# A minibinder against a bacterial DUF4440 domain-containing protein

The surface that this binder covered on its target, a bacterial DUF4440 domain-containing protein, comprised a helix with an exposed phenylalanine, neighbouring strands and loops rich in aromatic residues, and a loop bearing a proline and acidic side chains.

Target sequence: MSHEIAAITRVVNAFAEAWNRHDMNAFAELFAQDAEFVNVVGIWWKGQPEIKAAHEFTHQTMFKNSRLSLQEVSVRLPAPEIAISRCRWTLEGHVSPEGDALPARHGILVNTLRKIDGAWRIIDSQNTDIVEGVLSRPQ

Starting binder, 70 residues: SDEEGLMENYRRANAYVRAHPAFVEDVLARYLPPERAAEIVRVLRDGDVNDPRWQEAARLMAHAFLRSFN

Computed backbone of the complex, before any changes:
Amino acid sequence: MSHEIAAITRVVNAFAEAWNRHDMNAFAELFAQDAEFVNVVGIWWKGQPEIKAAHEFTHQTMFKNSRLSLQEVSVRLPAPEIAISRCRWTLEGHVSPEGDALPARHGILVNTLRKIDGAWRIIDSQNTDIVEGVLSRPQ
Amino acid sequence: SDEEGLMENYRRANAYVRAHPAFVEDVLARYLPPERAAEIVRVLRDGDVNDPRWQEAARLMAHAFLRSFN
Repeated sequence: MSHEIAAITRVVNAFAEAWNRHDMNAFAELFAQDAEFVNVVGIWWKGQPEIKAAHEFTHQTMFKNSRLSLQEVSVRLPAPEIAISRCRWTLEGHVSPEGDALPARHGILVNTLRKIDGAWRIIDSQNTDIVEGVLSRPQ
Repeated sequence: SDEEGLMENYRRANAYVRAHPAFVEDVLARYLPPERAAEIVRVLRDGDVNDPRWQEAARLMAHAFLRSFN
């Protein structure tokens, strides 16, 4: 149990580490070949190649000097070879297409992981942007 | 300089859209009518990075990716 949690946590941390090197090959390798990713605005990427492509442009341009940090990382194992991780993230240092500094962004990332051939891989990601200035009451 | 940094980003946008035109169109279509997304990709594929019309299309692409990131 505890060494599995440590291994899964290493994958979650590797997500941010690859992001911060802007190494989208290393980033994509954390995902299973048939992994899926639903982004902060509901775009549904299907497969590791599409997940990689989705991140390449921004990391070459607007995010090339950005930093992603993770907070409140939690890991649960609902089954022996299935894990669910949640974390908060903060993104800083990104710029607009015009080159202007942008305010920090925050969100919550959920990853589902599966142990495949002795290694934990991300099989599904769901990301939620925290929208500042919006009250959490029925609209 | 800021101008050289912006031109480097335009060159990277040009390389990206040539490699992934359908994906760029799909991202744009989240925010724009499909025919406008297709026209923007056509401008990006057919135009020159030094053309102001190309540069405007590239900024629209970049804003769509910025909104779609994560």

All structures and binding outcomes described here came from prediction, and none was measured. Each trial mutated the baseline, meaning the best binder so far.

Trial 1. Y16I+F23W changed binder Tyr16, which touched target Phe57 and hydrogen-bonded to the Ala53 backbone, and binder Phe23, which lay against target Trp45, Glu50 and Ala54. The variant was a poorer predicted binder and was dropped. It could not be placed reliably on the target, so no contacts explain the result.

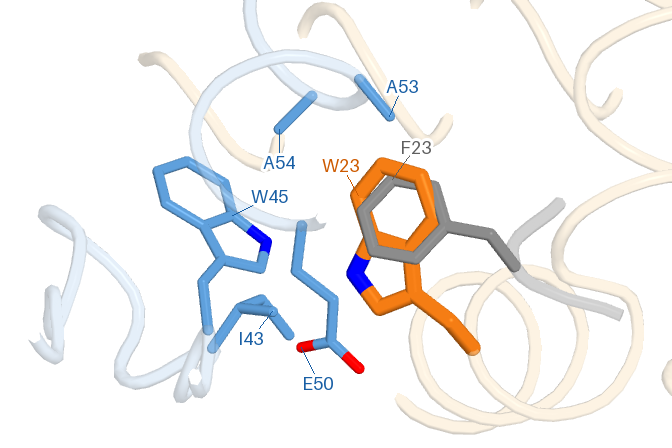
F23W is shown with the old side chain in gray, the new one in orange, and target Ile43, Trp45, Glu50, Ala53 and Ala54 in blue. The close-ups each come from a single predicted structure, whose polar contacts are dashed; only those that persist from model to model count as bonds in the text.

Trial 2. D26R replaced an aspartate in binder helix 2 that had no lasting target contact. It came out far ahead in the prediction and became the baseline. Arg26 lay against target Trp45, hydrogen-bonded to the Trp44 backbone and formed a salt bridge with Glu50, while binder Val27 also reached Trp45. The gain probably reflected a longer side chain covering the tryptophan and the removal of a negative charge near Glu50.

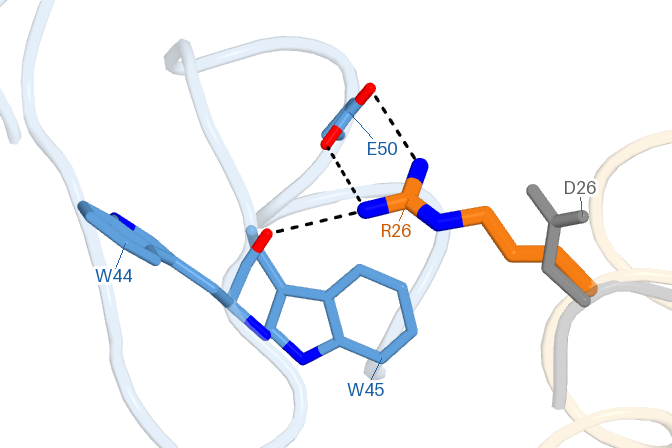
D26R is shown with target Trp44, Trp45 and Glu50.

Trial 3. R12K+V27F altered binder Arg12, which rested on target Gln60 and Thr61, and binder Val27, which met target Trp45. The pair was predicted to destabilize the complex greatly and was discarded. Lys12 kept both partners but sat near target Lys64. Phe27 touched target Ile43, and both it and binder Arg26 were off Trp45, suggesting that the ring disturbed the seating of helix 2.

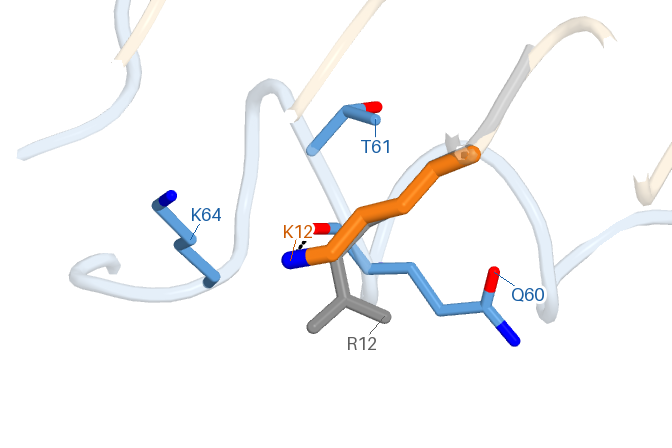
R12K is shown with target Gln60, Thr61 and Lys64.

Trial 4. F65W+S68N enlarged binder Phe65, which contacted target Phe57 and Thr58, and binder Ser68, whose backbone hydrogen-bonded to target Asn39. The variant fell far behind in the prediction, and the baseline stood. No dependable bound arrangement emerged, leaving crowding as only a conjecture.

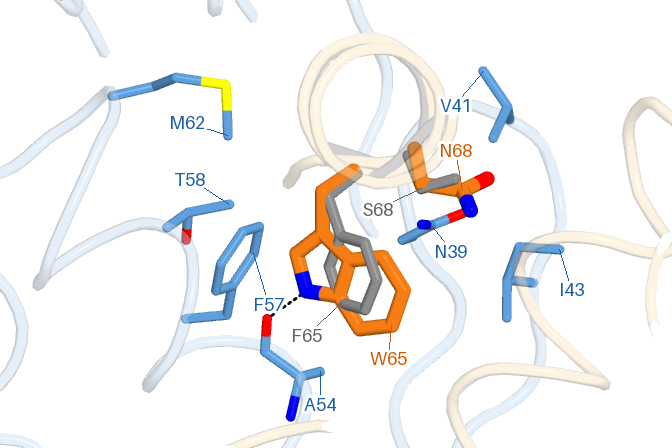
F65W+S68N is shown with nearby target residues, including Asn39, Phe57 and Thr58.

Trial 5. D2R+R59L replaced binder Asp2, which had no stable partner, and binder Arg59, which leaned on target Glu98. The result was a better predicted binder, and both mutations were kept. Arg2 hydrogen-bonded to the target Glu98 backbone and formed a salt bridge with Asp100, while Leu59 covered target Pro97 and Glu98. Removing an acid near this acidic loop may have helped, as may the nonpolar contact with proline.

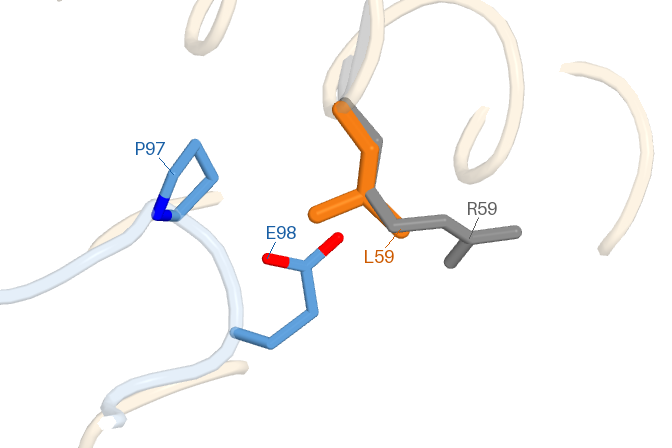
R59L is shown with target Pro97 and Glu98.

Trial 6. R12Q+L59V shortened binder Arg12, beside target Gln60 and Thr61, and binder Leu59, beside target Pro97 and Glu98. This variant came out behind in the prediction and was set aside. Gln12 retained only Gln60, and Val59 merely grazed the loop. Lost reach at either position could account for the decline.

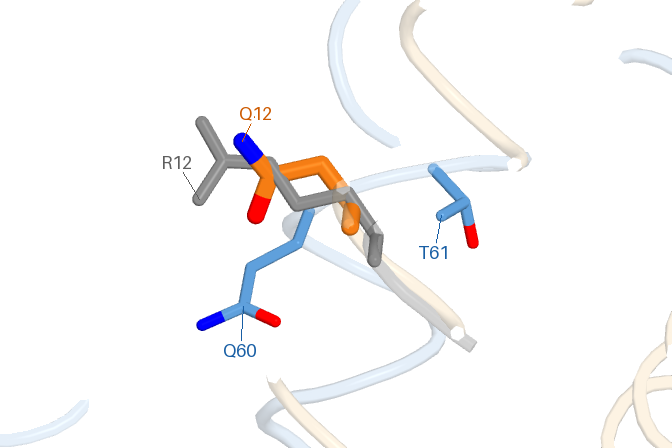
R12Q is shown with target Gln60 and Thr61.

Trial 7. L66E+N70D changed the binder's C-terminal end. Leu66 had nestled against target Met62, Phe63 and Leu102, while Asn70 had touched target Phe37 and His55 and hydrogen-bonded with Asn39, Trp45, Ala54 and Asn127. Predicted binding was far poorer, so neither mutation was kept. Glu66 touched target Met62 and Pro97, and Asp70 shifted to target Val40, Phe63 and Arg105. Its salt bridge with Arg105 apparently could not offset the lost hydrogen bonds and the charge placed in leucine's nonpolar site.

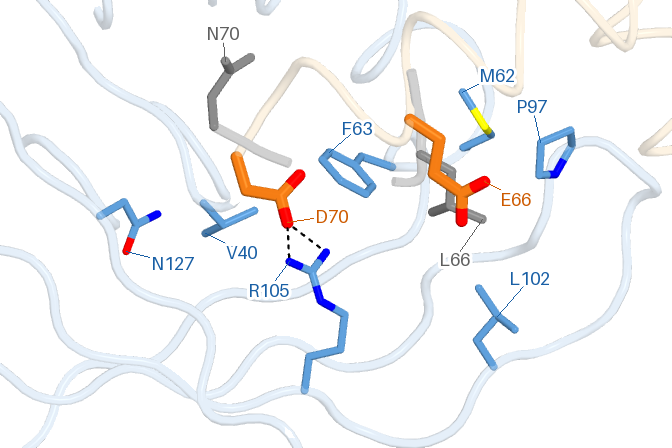
L66E+N70D is shown with target Val40, Met62, Phe63, Pro97, Leu102, Arg105 and Asn127.

Trial 8. N9L+F23I replaced binder Asn9, which touched target Thr61, and binder Phe23, which spanned target Trp45, Glu50, Ala53 and Ala54. The pair was predicted to stabilize the complex and entered the baseline. Leu9 bridged target Thr61 and Pro97, while Ile23 kept Trp45 and Ala53. Binder Arg12 and Tyr16 gained contact with target Phe57 and Ala53, respectively. Helix 1 may have settled more closely, though neither mutation can be credited alone.

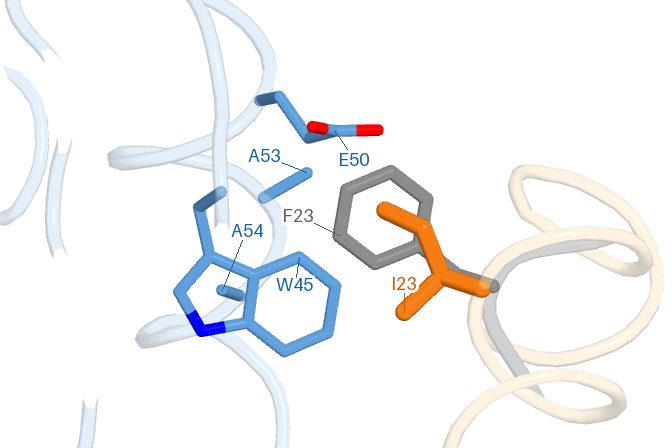
F23I is shown with target Trp45, Glu50, Ala53 and Ala54.

Trial 9. H20Q+R30Y altered binder His20, next to target Ala53, and binder Arg30, which touched target Val41 and hydrogen-bonded to its backbone. The prediction was about level, and the baseline stayed. Gln20 still met Ala53, while Tyr30 lay along target Val41, Gly42 and Ile43 and bonded to the Gly42 backbone. One backbone hydrogen bond seemingly substituted for another.

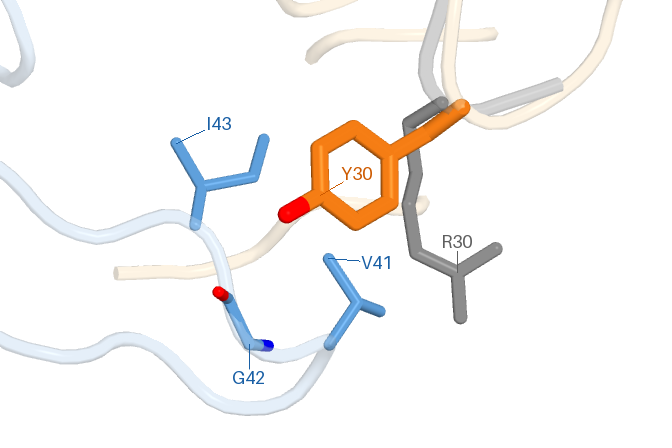
R30Y is shown with target Val41, Gly42 and Ile43.

Trial 10. R26M+N70R exchanged binder Arg26, which engaged target Trp44, Trp45 and Glu50, and binder Asn70, with its hydrogen bonds around target Asn39. A poorer predicted binder resulted and was not retained. Met26 lay on target Ile43 and Trp45, while Arg70 moved to target Val40, Trp89 and Arg105. Losing the asparagine's bonds and bringing two positive charges together were plausible costs.

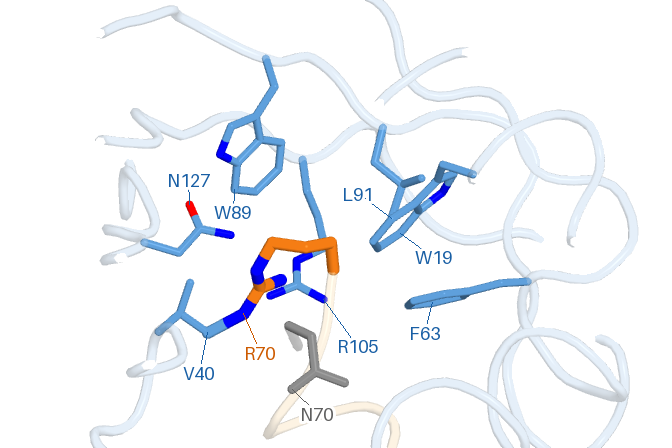
N70R is shown, with the old binder laid onto the new pose, among target residues including Val40, Trp89, Arg105 and Asn127.

Trial 11. L6K+R26M changed binder Leu6, which only brushed target Pro97 and Glu98, and again removed binder Arg26 from target Trp44, Trp45 and Glu50. Predicted binding hardly changed, and the baseline was retained. Lys6 found no regular partner, and Met26 again covered target Ile43 and Trp45. The Glu50 salt bridge thus appeared dispensable, pointing to N70R as the likelier liability in trial 10.

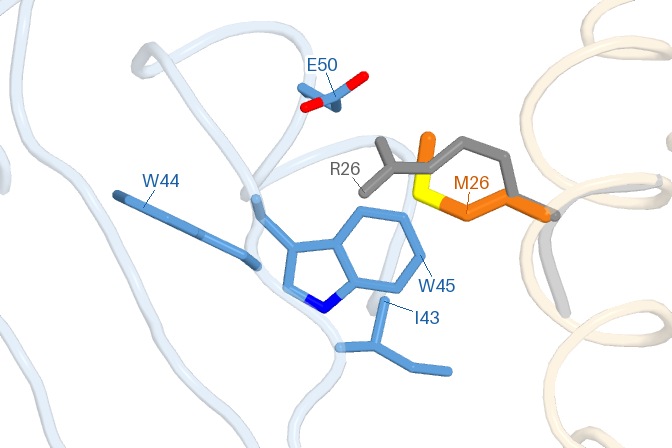
R26M is shown with target Ile43, Trp44, Trp45 and Glu50.

Trial 12. I23M+M61S replaced binder Ile23, on target Trp45 and Ala53, and binder Met61, on target Phe57. The mutations were predicted to destabilize the complex and were dropped. Met23 added contacts with target Glu50 and Ala54, but Ser61 no longer held the target. Uncovering part of Phe57 was a likely cost, although Met23 may have contributed.

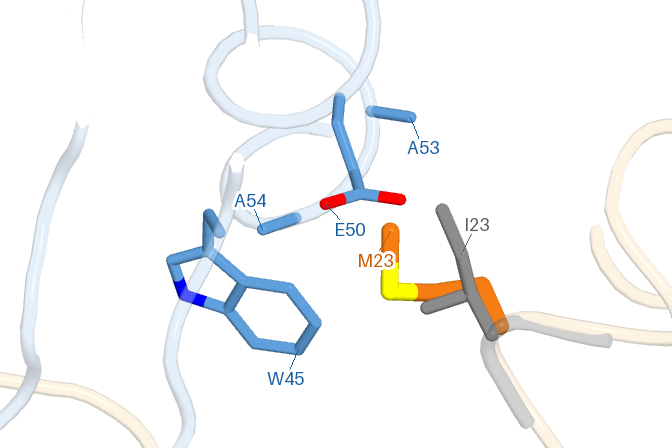
I23M is shown with target Trp45, Glu50, Ala53 and Ala54.

Trial 13. R2L+I23L changed binder Arg2, the partner of target Glu98 and Asp100, and binder Ile23, the partner of target Trp45 and Ala53. The variant roughly tied with the baseline in the prediction and did not replace it. Leu23 preserved the isoleucine's contacts, whereas Leu2 scarcely reached Glu98. The arginine's salt bridge therefore seemed to add little, as is common for ion pairs exposed to water.

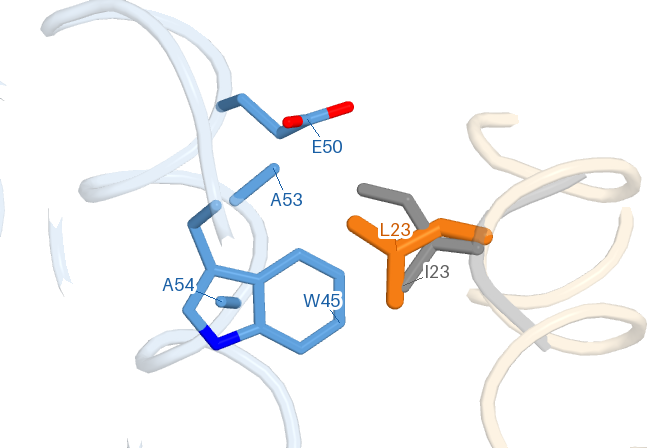
I23L is shown with target Trp45, Glu50, Ala53 and Ala54.

Trial 14. I23L+R30H paired the same exchange beside target Trp45 and Ala53 with replacement of binder Arg30, which bonded to the target Val41 backbone. The predicted effect was neutral, leaving the baseline in place. Leu23 kept both partners, and His30 maintained the hydrogen bond while also touching target Ile43. Both evidently could do the work of their predecessors.

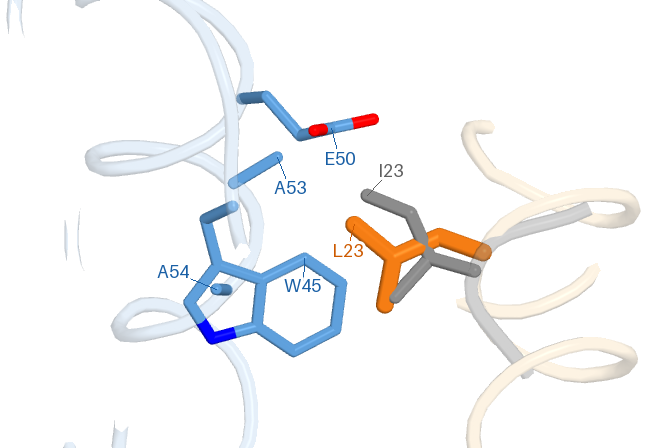
I23L is shown beside target Trp45, Glu50, Ala53 and Ala54.

Trial 15. L9F+A13F put aromatic rings in place of binder Leu9, on target Thr61 and Pro97, and binder Ala13, on target Phe57. The design came out far behind in the prediction and was discarded. Both rings touched Phe57, but binder Arg12, Tyr16 and Leu59 lost target Phe57, Ala53 and Glu98, respectively. The added bulk probably wedged apart surfaces that already fitted closely.

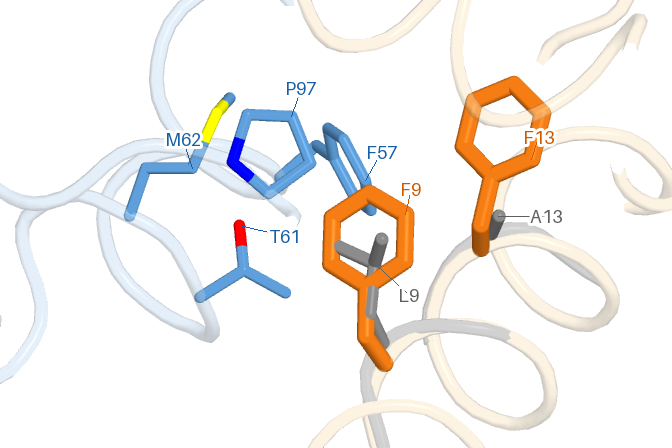
L9F+A13F is shown with target Phe57, Thr61, Met62 and Pro97.

Trial 16. R12K alone replaced binder Arg12, which now lay across target Phe57, Gln60 and Thr61. Predicted binding was about the same, and arginine stayed. Lys12 touched only Thr61, so the other contacts appeared to matter little. Although the baseline had since changed, this implicated V27F in the large loss of trial 3.

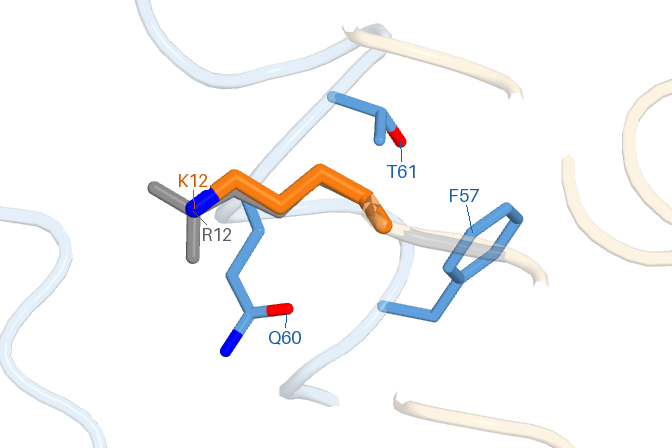
R12K is shown with target Phe57, Gln60 and Thr61.

Trial 17. R30Q removed the charge of binder Arg30, which contacted target Val41 and its backbone. The variant came out neither ahead nor behind in the prediction and was not adopted. Gln30 kept the hydrogen bond and added target Ile43, suggesting that this position had no need of a charge.

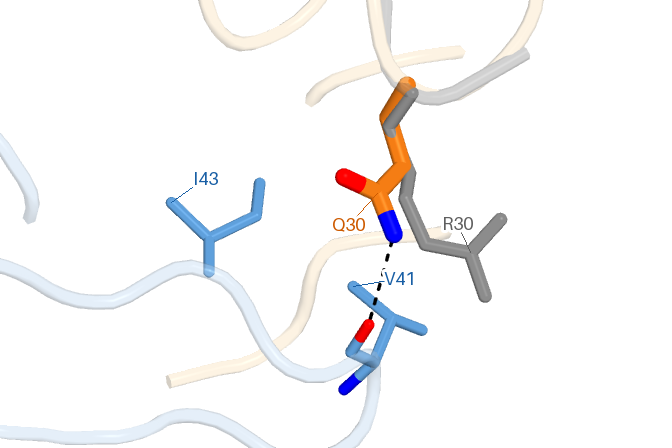
R30Q is shown with target Val41 and Ile43.

The best design overall was the baseline set in trial 8, carrying D2R+N9L+F23I+D26R+R59L. It was a far better predicted binder than the start.

Final sequence: SREEGLMELYRRANAYVRAHPAIVERVLARYLPPERAAEIVRVLRDGDVNDPRWQEAALLMAHAFLRSFN

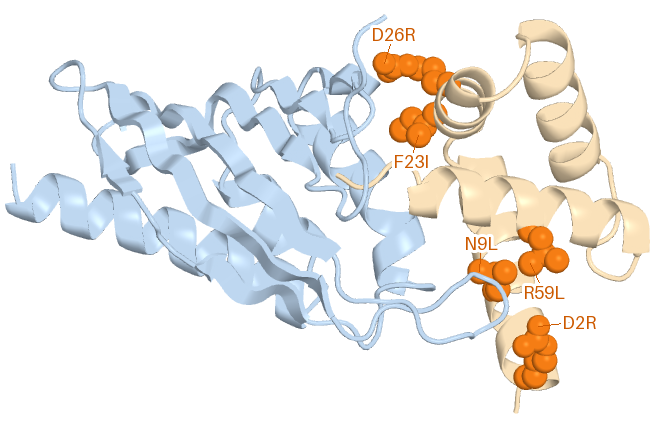
The final complex is shown with the target in pale blue, the binder in pale orange, and side chains that differ from the start as orange spheres.

Against this target, the predictions favor close nonpolar packing without excess bulk. Binder Ala13, Tyr16, Met61, Ala62 and Phe65 surrounded target Phe57, and leucines at binder positions 9 and 59 reached target Pro97. Over target Trp45, the predictions favor isoleucine or leucine at binder position 23, a long side chain such as arginine or methionine at 26, and valine at 27. At the binder's end, Leu66 and Phe69 met the hydrophobic patch around target Phe63, while Asn70 supplied hydrogen bonds. Binder position 30 accepted varied hydrogen-bond donors, and the salt bridges from positions 2 and 26 appeared optional.

The predictions disfavor aspartate at binder position 26. On the less certain evidence of paired mutations, they also disfavor larger rings at 9, 13, 27 and 65, shorter side chains at 59 and 61, and charged replacements for Leu66 and Asn70.